The binder covered a largely helical surface of an antibiotic biosynthesis monooxygenase from Actinomycetes, extending from a cluster of acidic side chains to a strand edge bearing arginine and nonpolar residues. All structures and binding effects described here were computed, not measured, and may be mistaken.

Target sequence: MSVRIVLEMRVLDSCEPADFLREWDNVSKAVATFSGNLGQALGRSLLDDRIFFVTSDWIDEPSFRAFETSERQDELTAGLRSLRASARMNVQQILIEHKGDRP

Starting antibody Fv sequence: VH: QVQLVESGGGLIQPGGSLRLSCAASGFTLSKVDLSWVRQAPGKGLEWVSVIYAGGRTYYADSVKGRFTISRDNSKNTLYLQMNSLRAEDTAVYYCARLHGYFGYFRYWGQGTLVTVSS VL: QSALTQPPSASGSPGQSVTISCTGTSSDVGDDIYFSWYQQHPGKAPKLMIYEDSQRFSGVPDRFSGSKSGNTASLTVSGLQAEDEADYYCSSYAFSLRRWVFGGGTKLTVL

A model of the two together, with the target as the first chain:
């Protein structure tokens, strides 16, 4: 069953939001090339401009864990570690998913 | 294969200075986050300093103002400049590479011993 | 003073299970803390065993397991073997302090 990672991050007050967006965009494109990756999205909280949510979908948990323990993950995430004031991660198994009928 | 090799340890008197080196191979040092961690003889592990890939640095309170972490990308080498050394700085010093989003120490060098005594 | 408290020692006989605890204070570690565990044999560098509270790192035997409840992490070693005799350290990154903290270490003796 597919898994979804939700990463909530607060960026440092010294970090320009635009700099964070550029860093994440580069990371996301590289992550999308990993086996089993189904896609990422970055959202900004509409309640607090310093809070961002990453969602990353994977075909299964072993595929996500292979990425997470990979050598390249260190390089891809290094820039993001220095920009965060706090972070929380949730790893979910997707049990039910429905697409809307009308775009 | 990832390797980290520390050097530069030795015996020094209190108030002295010493620079530790950590030669990295198997990866580009400037693209990852790196840390120094020390261990006094017979004691536990103590985090000392970090340099992030983007160049930002942080220090433990016990060494702030006395130690400087830096790197030379052309030599793929991490440094720890230690000034105003004290007896309590006596330890094996490890360099370590951070892994994972939350940061844990996956790769370690063998360590280099610094002894500060009269 | 360590922000993470471990018992100084633990022991068990071959084949038994031992659990090592690691407890942080909420002011030092907060509610969103992720633990890692390291094994260190005498004269050697530490080796990463567990990350993100319960995830075994590559090559770590499945007799090592980690868990977390509140601010307390636990490392359980089942089916004890002689080579498991070592020092064990917990660690986490404290966002409020912007630094890594280690527990004081637990010496595991296999009897």
């Amino acid at each position: 069953m597919s898994v979804r990672i939700v990463l909530e991050m607060r960026v440092l007050d010294s970090c320009e939001p635009a700099d964070f967006l550029r860093e994440w965009d580069n990371v996301s494109k590289a992550v999308a090339t990993f086996s089993g990756n189904l896609g990422q999205a970055l959202g900004r909280s509409l309640l607090d401009d310093r809070i961002f949510f990453v969602t990353s979908d994977w075909i299964d948990e072993p595929s996500f864990r292979a990425f997470e323990t990979s050598e390249r993950q260190d390089e891809l995430t290094a820039g993001l570690r220095s920009l965060r004031a706090s972070a929380r991660m949730n790893v979910q198994q997707i049990l039910i998913e429905h697409k809307g009928d009308r775009p | 294969q990832v390797q980290l090799v520390e050097s530069g340890g030795g015996l020094i008197q209190p108030g002295g200075s010493l620079r530790l080196s950590c030669a990295a191979s198997g990866f580009t040092l400037s693209k990852v986050d790196l840390s120094w961690v020390r261990q006094a003889p017979g004691k536990g592990l103590e985090w000392v300093s970090v340099i992030y890939a983007g160049g930002r640095t942080y220090y433990a309170d016990s060494v702030k103002g006395r130690f400087t972490i830096s790197r030379d990308n052309s030599k793929n080498t991490l440094y720890l400049q230690m000034n105003s050394l004290r007896a309590e700085d006596t330890a094996v010093y490890y360099c370590a590479r951070l892994h994972g989003y939350f940061g844990y120490f996956r790769y370690w060098g063998q360590g280099t011993l610094v002894t500060v005594s009269s | 003073q360590s922000a993470l408290t471990q018992p100084p020692s633990a022991s068990g006989s071959p084949g038994q299970s031992v659990t090592i605890s690691c407890t942080g204070t909420s002011s030092d570690v907060g509610d969103d803390i992720y633990f890692s565990w390291y094994q260190q044999h005498p004269g050697k560098a530490p080796k990463l065993m567990i990350y993100e509270d319960s995830q075994r790192f590559s090559g770590v035997p499945d007799r090592f397991s980690g868990s977390k409840s509140g601010n307390t992490a636990s490392l359980t070693v089942s089916g004890l073997q002689a080579e498991d005799e070592a020092d064990y350290y917990c660690s986490s990154y404290a966002f409020s302090l912007r630094r890594w903290v280690f527990g004081g270490g637990t010496k595991l003796t296999v009897l």

Binder residues are labelled VH or VL, and unlabelled residues belong to the target. Numbering is sequential along each chain and follows no antibody scheme. Each design was made from, and compared with, the best one so far, called the incumbent.

Binding was evaluated for VL Asp32Asn, which was predicted to hurt it severely. The CDR-L1 aspartate had rested against Arg88 and formed a salt bridge with it, whereas the variant could not be placed reliably on the target. Asparagine is similar in size but neutral, suggesting that the charge mattered. The starting design remained the incumbent.

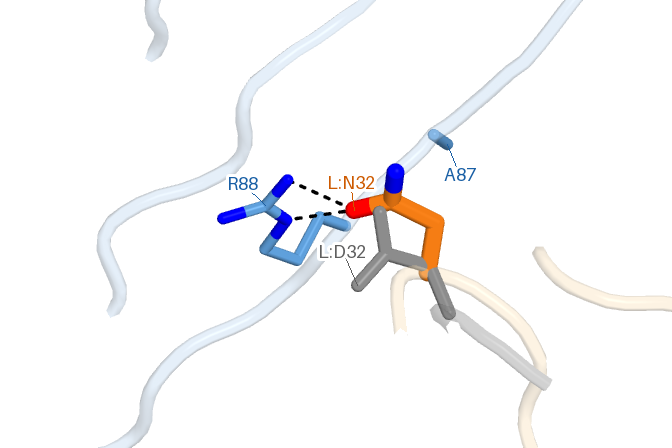
VL Asp32Asn is shown near Ala87 and Arg88, with the old side chain gray, the new one orange and target residues blue. In every panel, a dashed line is a polar contact in that particular model; a bond that most other predictions lack is treated as absent in the text.

The VH His99Glu + VL Gln55Glu variant was predicted to engage the target far less strongly than the incumbent did. VH His99, in CDR-H3, had hydrogen-bonded to Asp74 and the Glu68 backbone and touched Thr69, while VL Gln55, in CDR-L2, had hydrogen-bonded to Arg65. No dependable complex emerged. A glutamate among the target's acids may have been repelled, although neither substitution was tested alone.

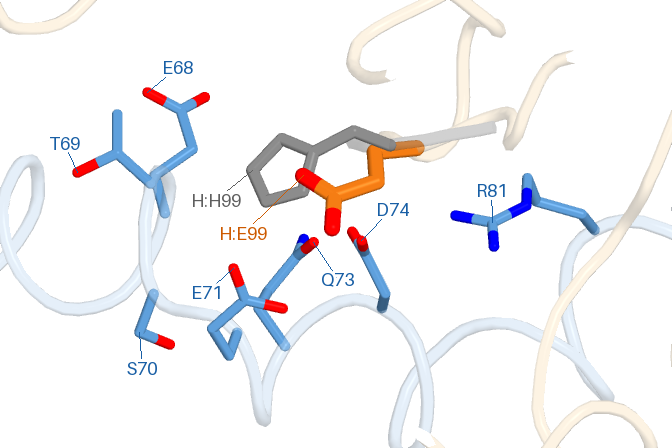
VH His99Glu is shown near Glu68, Thr69 and Asp74, with the variant superimposed on the earlier design's pose.

After VH Gly103Glu, the predicted affinity was higher. The CDR-H3 glycine had only grazed Arg81 and Arg84, but glutamate reached Arg81 to form a salt bridge. This pairing apparently outweighed the loss of packing between VH Val32 and Glu75, VH Asp33 and Ala78, and VH Tyr52 and Ser82. The design became the incumbent.

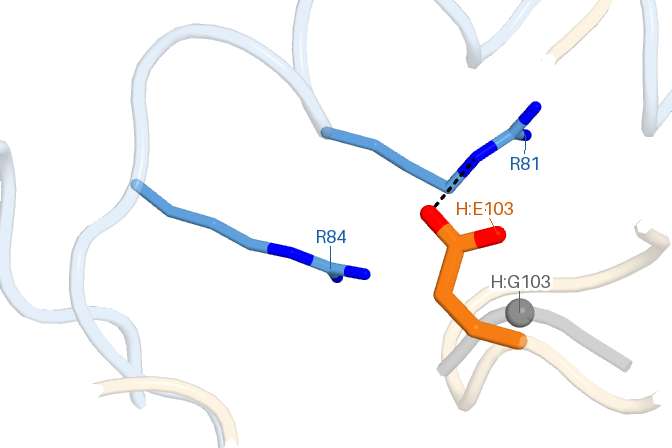
VH Gly103Glu is shown with Arg81 and Arg84.

VH Phe27Arg was evaluated and lowered the computed binding. In CDR-H1, a phenylalanine that scarcely reached Glu75 became an arginine salt-bridged to Glu71 and Glu75, and VH His99 gained a hydrogen bond to Gln73. However, VH Glu103 lost its bridge to Arg81, so attractive local pairings may have come at a greater cost elsewhere.

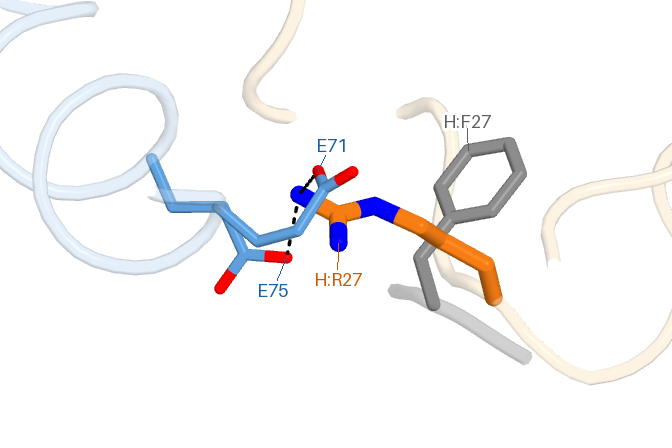
VH Phe27Arg is shown with Glu71 and Glu75.

The VH Tyr107Gly + VL Asp32Asn variant engaged the target much more weakly than the incumbent in the prediction, and its bound position was uncertain. It removed the CDR-H3 tyrosine that lay against and hydrogen-bonded to Glu71, along with the charge paired with Arg88. Because VL Asp32Asn had been very damaging alone, the glycine's contribution could not be judged.

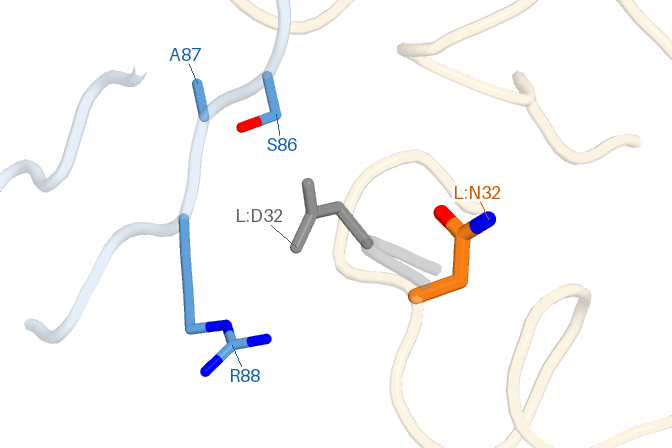
VL Asp32Asn is shown near Ser86, Ala87 and Arg88, with the variant overlaid on the earlier design's pose.

After VH Arg97Pro, the computed affinity was far lower. The arginine at the base of CDR-H3 had formed salt bridges with Glu71 and Asp74, while proline made no lasting target contact. Despite some gains, VH His99 also lost its hold on Glu68 and Thr69, and VH Tyr107 its packing against Glu71. Both the missing charge and proline's constrained backbone could have contributed.

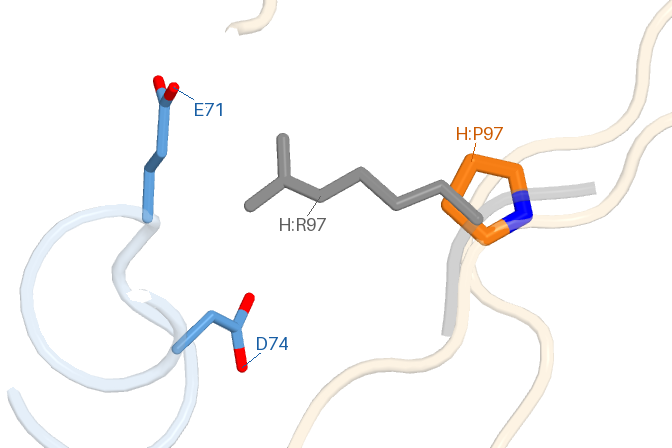
VH Arg97Pro is shown with Glu71 and Asp74.

Binding was evaluated for VH Val32Asn + VH Arg97Asn, which was predicted to weaken it greatly. VH residue 32, in CDR-H1, was marginal to the interface before and after. VH Asn97 merely brushed Asp74, and the salt bridges disappeared. As with proline, loss of the positive charge was a likely cause, though the accompanying substitution could have added to it.

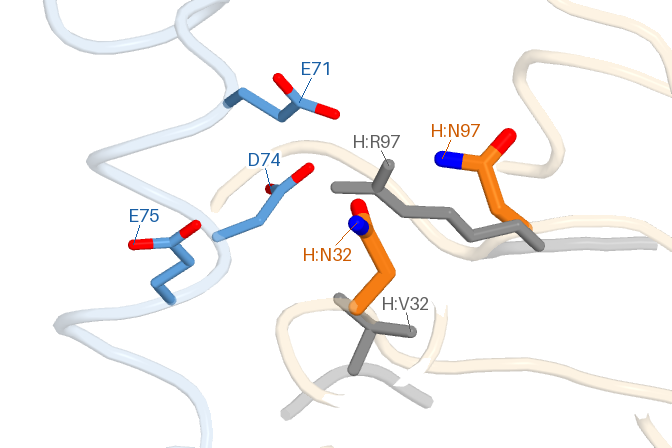
VH Val32Asn + VH Arg97Asn is shown with Glu71, Asp74 and Glu75.

The VH Asp33Gly + VL Glu52Val variant was modelled as engaging the target less strongly than the incumbent. CDR-H1 lost its salt bridge to Arg81, and CDR-L2 its bridge to Arg65, with little contact from either replacement. Removing the like-charge approach of VL Glu52 to Glu68 and gaining a backbone hydrogen bond from VH Gly100 to Arg81 apparently did not compensate. The cost could not be assigned to either substitution.

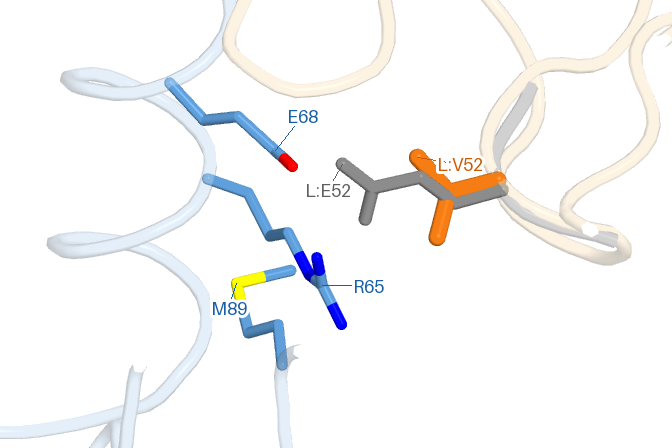
VL Glu52Val is shown with Arg65, Glu68 and Met89.

After VH Tyr107Arg, the expected affinity fell sharply. A salt bridge to Glu71 replaced the tyrosine's hydrogen bond and packing there. Elsewhere in CDR-H3, VH Gly100 lost its hydrogen bond to Asp74, VH Phe102 its contact with Arg88, and VH Glu103 its bridge to Arg81. The aromatic ring may therefore have helped position the loop.

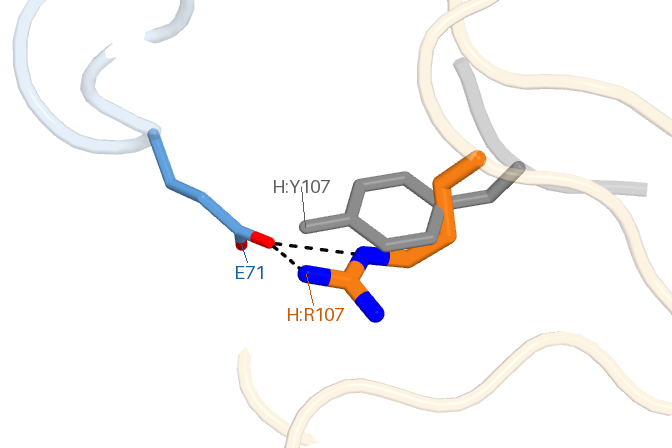
VH Tyr107Arg is shown with Glu71.

VL Phe95Gly was evaluated and neither helped nor hurt predicted binding appreciably. The CDR-L3 ring had lain across Arg84, Ser86 and Ala87, whereas glycine only skimmed Ala85. Either that packing contributed little, or a new contact between VH Tyr101 and Phe64 offset its loss. The incumbent was retained.

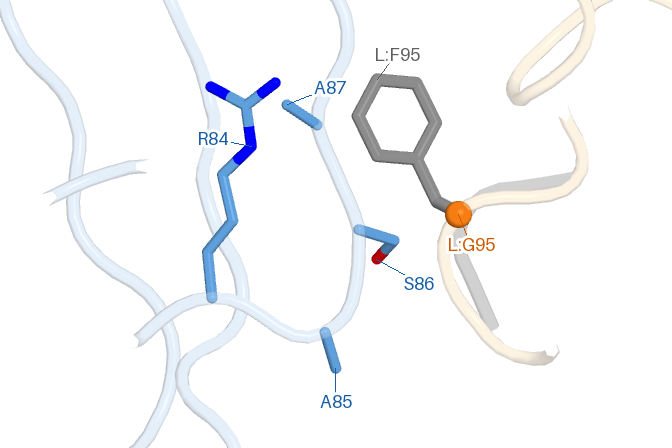
VL Phe95Gly is shown with Arg84, Ala85, Ser86 and Ala87.

The VH Arg97Tyr + VH Gly100Ala variant was predicted to bind far less strongly than the incumbent. The original residues had supplied salt bridges to Glu71 and Asp74 and a backbone hydrogen bond to Asp74, respectively. The variant yielded no trustworthy arrangement with the target. The result fitted the earlier losses of the arginine but did not isolate the effect of alanine.

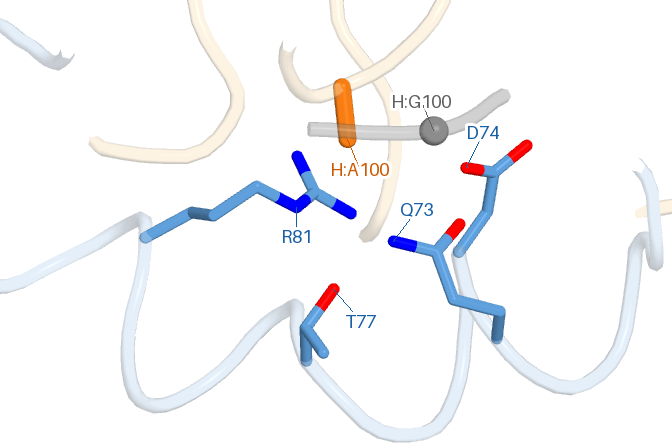
VH Gly100Ala is shown with Gln73, Asp74, Thr77 and Arg81.

After VH Ala53Leu + VH Tyr104Ser, the modelled affinity was much lower. In CDR-H2, leucine turned a glancing contact with Ala78 into packing, while in CDR-H3, serine gave up the tyrosine's faint contact with Glu68 and Thr69. VH Phe102 exchanged Ala87 and Arg88 for Glu68, and VH His99 no longer lay against Asp74. This suggested a rearranged CDR-H3, which either substitution might have caused.

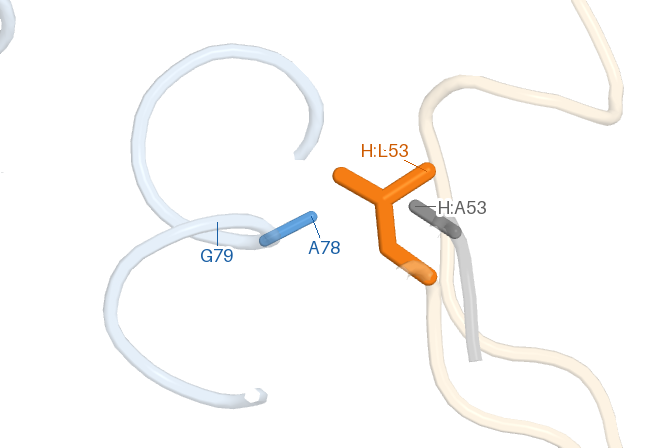
VH Ala53Leu is shown with Ala78 and Gly79.

Binding was evaluated for VH Leu98Ile + VH Gly100Pro, both in CDR-H3, and was predicted to suffer. Isoleucine lost the leucine's marginal contact with Asp74. Proline traded the glycine's hydrogen bond to Asp74 for packing against Arg81 and a backbone bond to Arg84. Although VH Lys31 and VH Arg56 gained contacts, VH His99 lost its packing and VH Tyr101 its bond to Arg84, consistent with a less favorable seating of the loop.

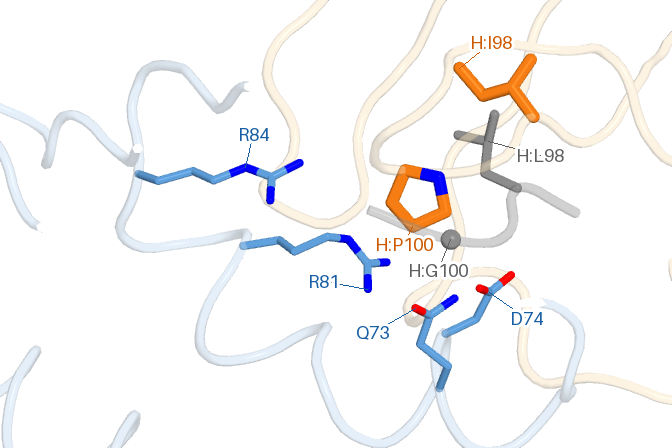
VH Leu98Ile + VH Gly100Pro is shown with Gln73, Asp74, Arg81 and Arg84.

The VH Arg97Tyr variant was computed to engage the target far more weakly than the incumbent, with no reliable bound structure. A neutral ring could not reproduce the salt bridges to Glu71 and Asp74. This substitution was thus enough to account for the large loss seen when it accompanied VH Gly100Ala.

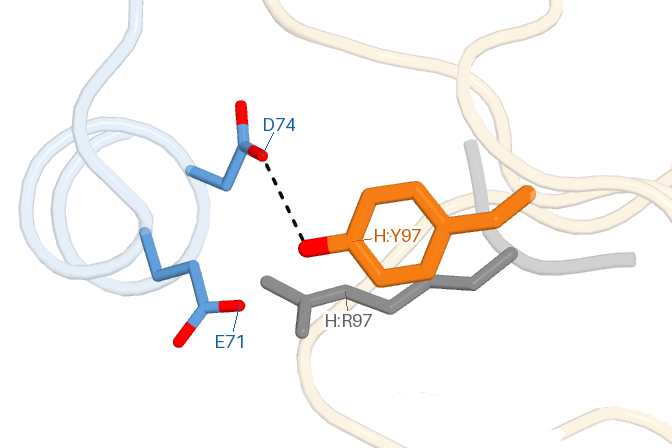
VH Arg97Tyr is shown with Glu71 and Asp74.

After VH Asp33Asn, the predicted affinity rose. The aspartate's salt bridge to Arg81 gave way to packing against Ala78. The VH Gly100 backbone switched its hydrogen bond from Asp74 to Arg81, VH Tyr52 regained Ser82, and VH Tyr101 reached Phe64. With VH Glu103 already paired to Arg81, another acid nearby may have been unnecessary. This design became the incumbent.

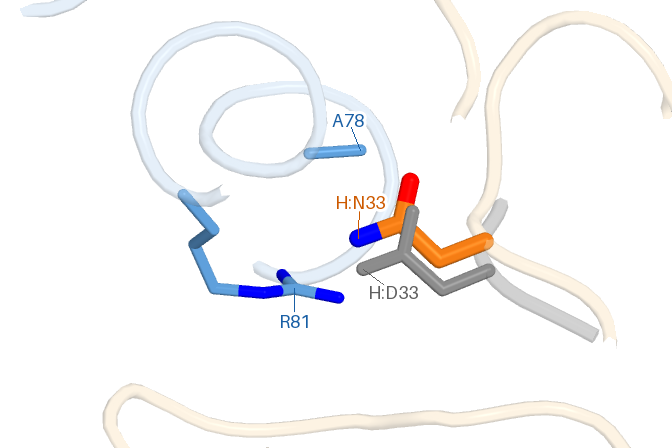
VH Asp33Asn is shown with Ala78 and Arg81.

VH Tyr101Trp was evaluated and left computed binding about the same. Both CDR-H3 residues touched Leu7 and made a backbone hydrogen bond to Arg84, but tryptophan contacted Thr77, Leu80 and Arg81 in place of Phe64, Glu68 and Met89. Even with added contacts to Gln73 and Asp74 from other residues, the exchange appeared roughly even, and tyrosine was kept.

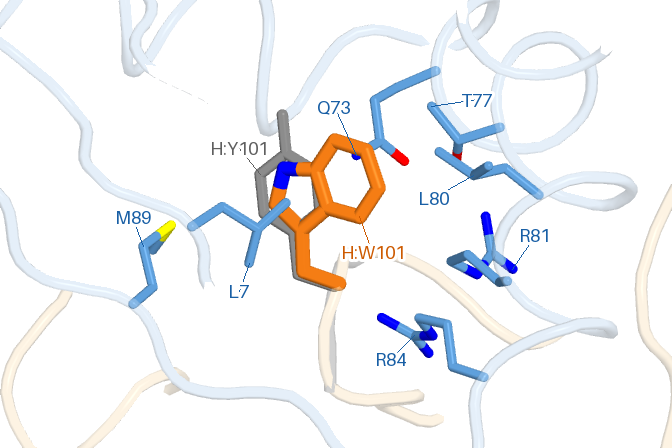
VH Tyr101Trp is shown with Leu7, Thr77, Leu80, Arg81, Arg84 and Met89.

The VH Tyr52Trp + VH Gly54Leu variant was predicted to engage the target more strongly than the incumbent did. In CDR-H2, tryptophan preserved the contact with Ser82 and extended it to Arg81, while leucine settled against Gly79 and Leu83, where glycine had made no persistent contact. The added nonpolar packing probably outweighed the loss of hydrogen bonds from VL Arg98 to the Ser82 and Arg84 backbones. Both substitutions were carried forward, with their separate contributions unresolved.

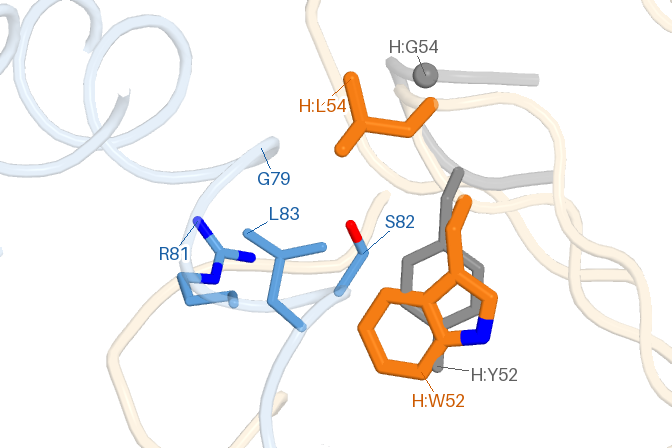
VH Tyr52Trp + VH Gly54Leu is shown with Gly79, Arg81, Ser82 and Leu83.

The best design overall carried VH Asp33Asn + VH Tyr52Trp + VH Gly54Leu + VH Gly103Glu, with VL unchanged. It was predicted to bind far better than the starting design, and its interface was modelled with confidence.

Final sequence: VH: QVQLVESGGGLIQPGGSLRLSCAASGFTLSKVNLSWVRQAPGKGLEWVSVIWALGRTYYADSVKGRFTISRDNSKNTLYLQMNSLRAEDTAVYYCARLHGYFEYFRYWGQGTLVTVSS VL: QSALTQPPSASGSPGQSVTISCTGTSSDVGDDIYFSWYQQHPGKAPKLMIYEDSQRFSGVPDRFSGSKSGNTASLTVSGLQAEDEADYYCSSYAFSLRRWVFGGGTKLTVL

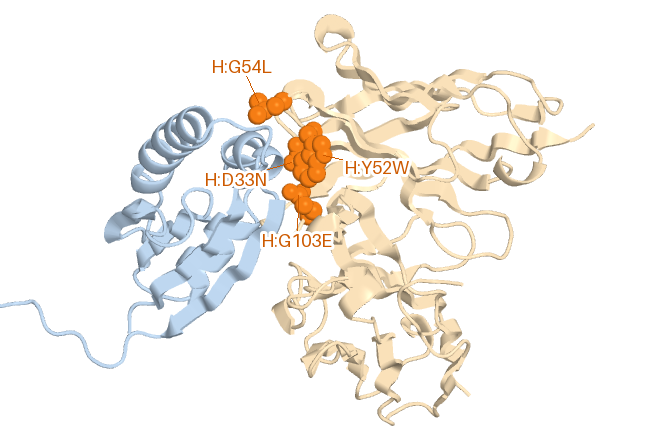
The whole final complex is shown with the target pale blue, the binder pale orange and the side chains that differ from the start as orange spheres.

The predictions favored a binder that matched the target's charges at particular sites: arginine at VH 97 against Glu71 and Asp74, aspartate at VL 32 against Arg88, and glutamate at VH 103 against Arg81 and Arg84. With that glutamate present, they preferred neutral asparagine at VH 33, and the bulky pair of tryptophan at VH 52 and leucine at VH 54 over the helix from Gly79 to Leu83. Tyrosine suited VH 107 beside Glu71, either tyrosine or tryptophan served at VH 101, and the ring at VL 95 was dispensable.

They disfavored neutralizing VH 97 or VL 32, and introducing arginine at VH 27 or VH 107, where new salt bridges came with losses in CDR-H3. On the weaker evidence of paired substitutions, they also favored keeping VH His99, VH Gly100 and VH Tyr104 in that loop, and VL Glu52 and VL Gln55 opposite Arg65.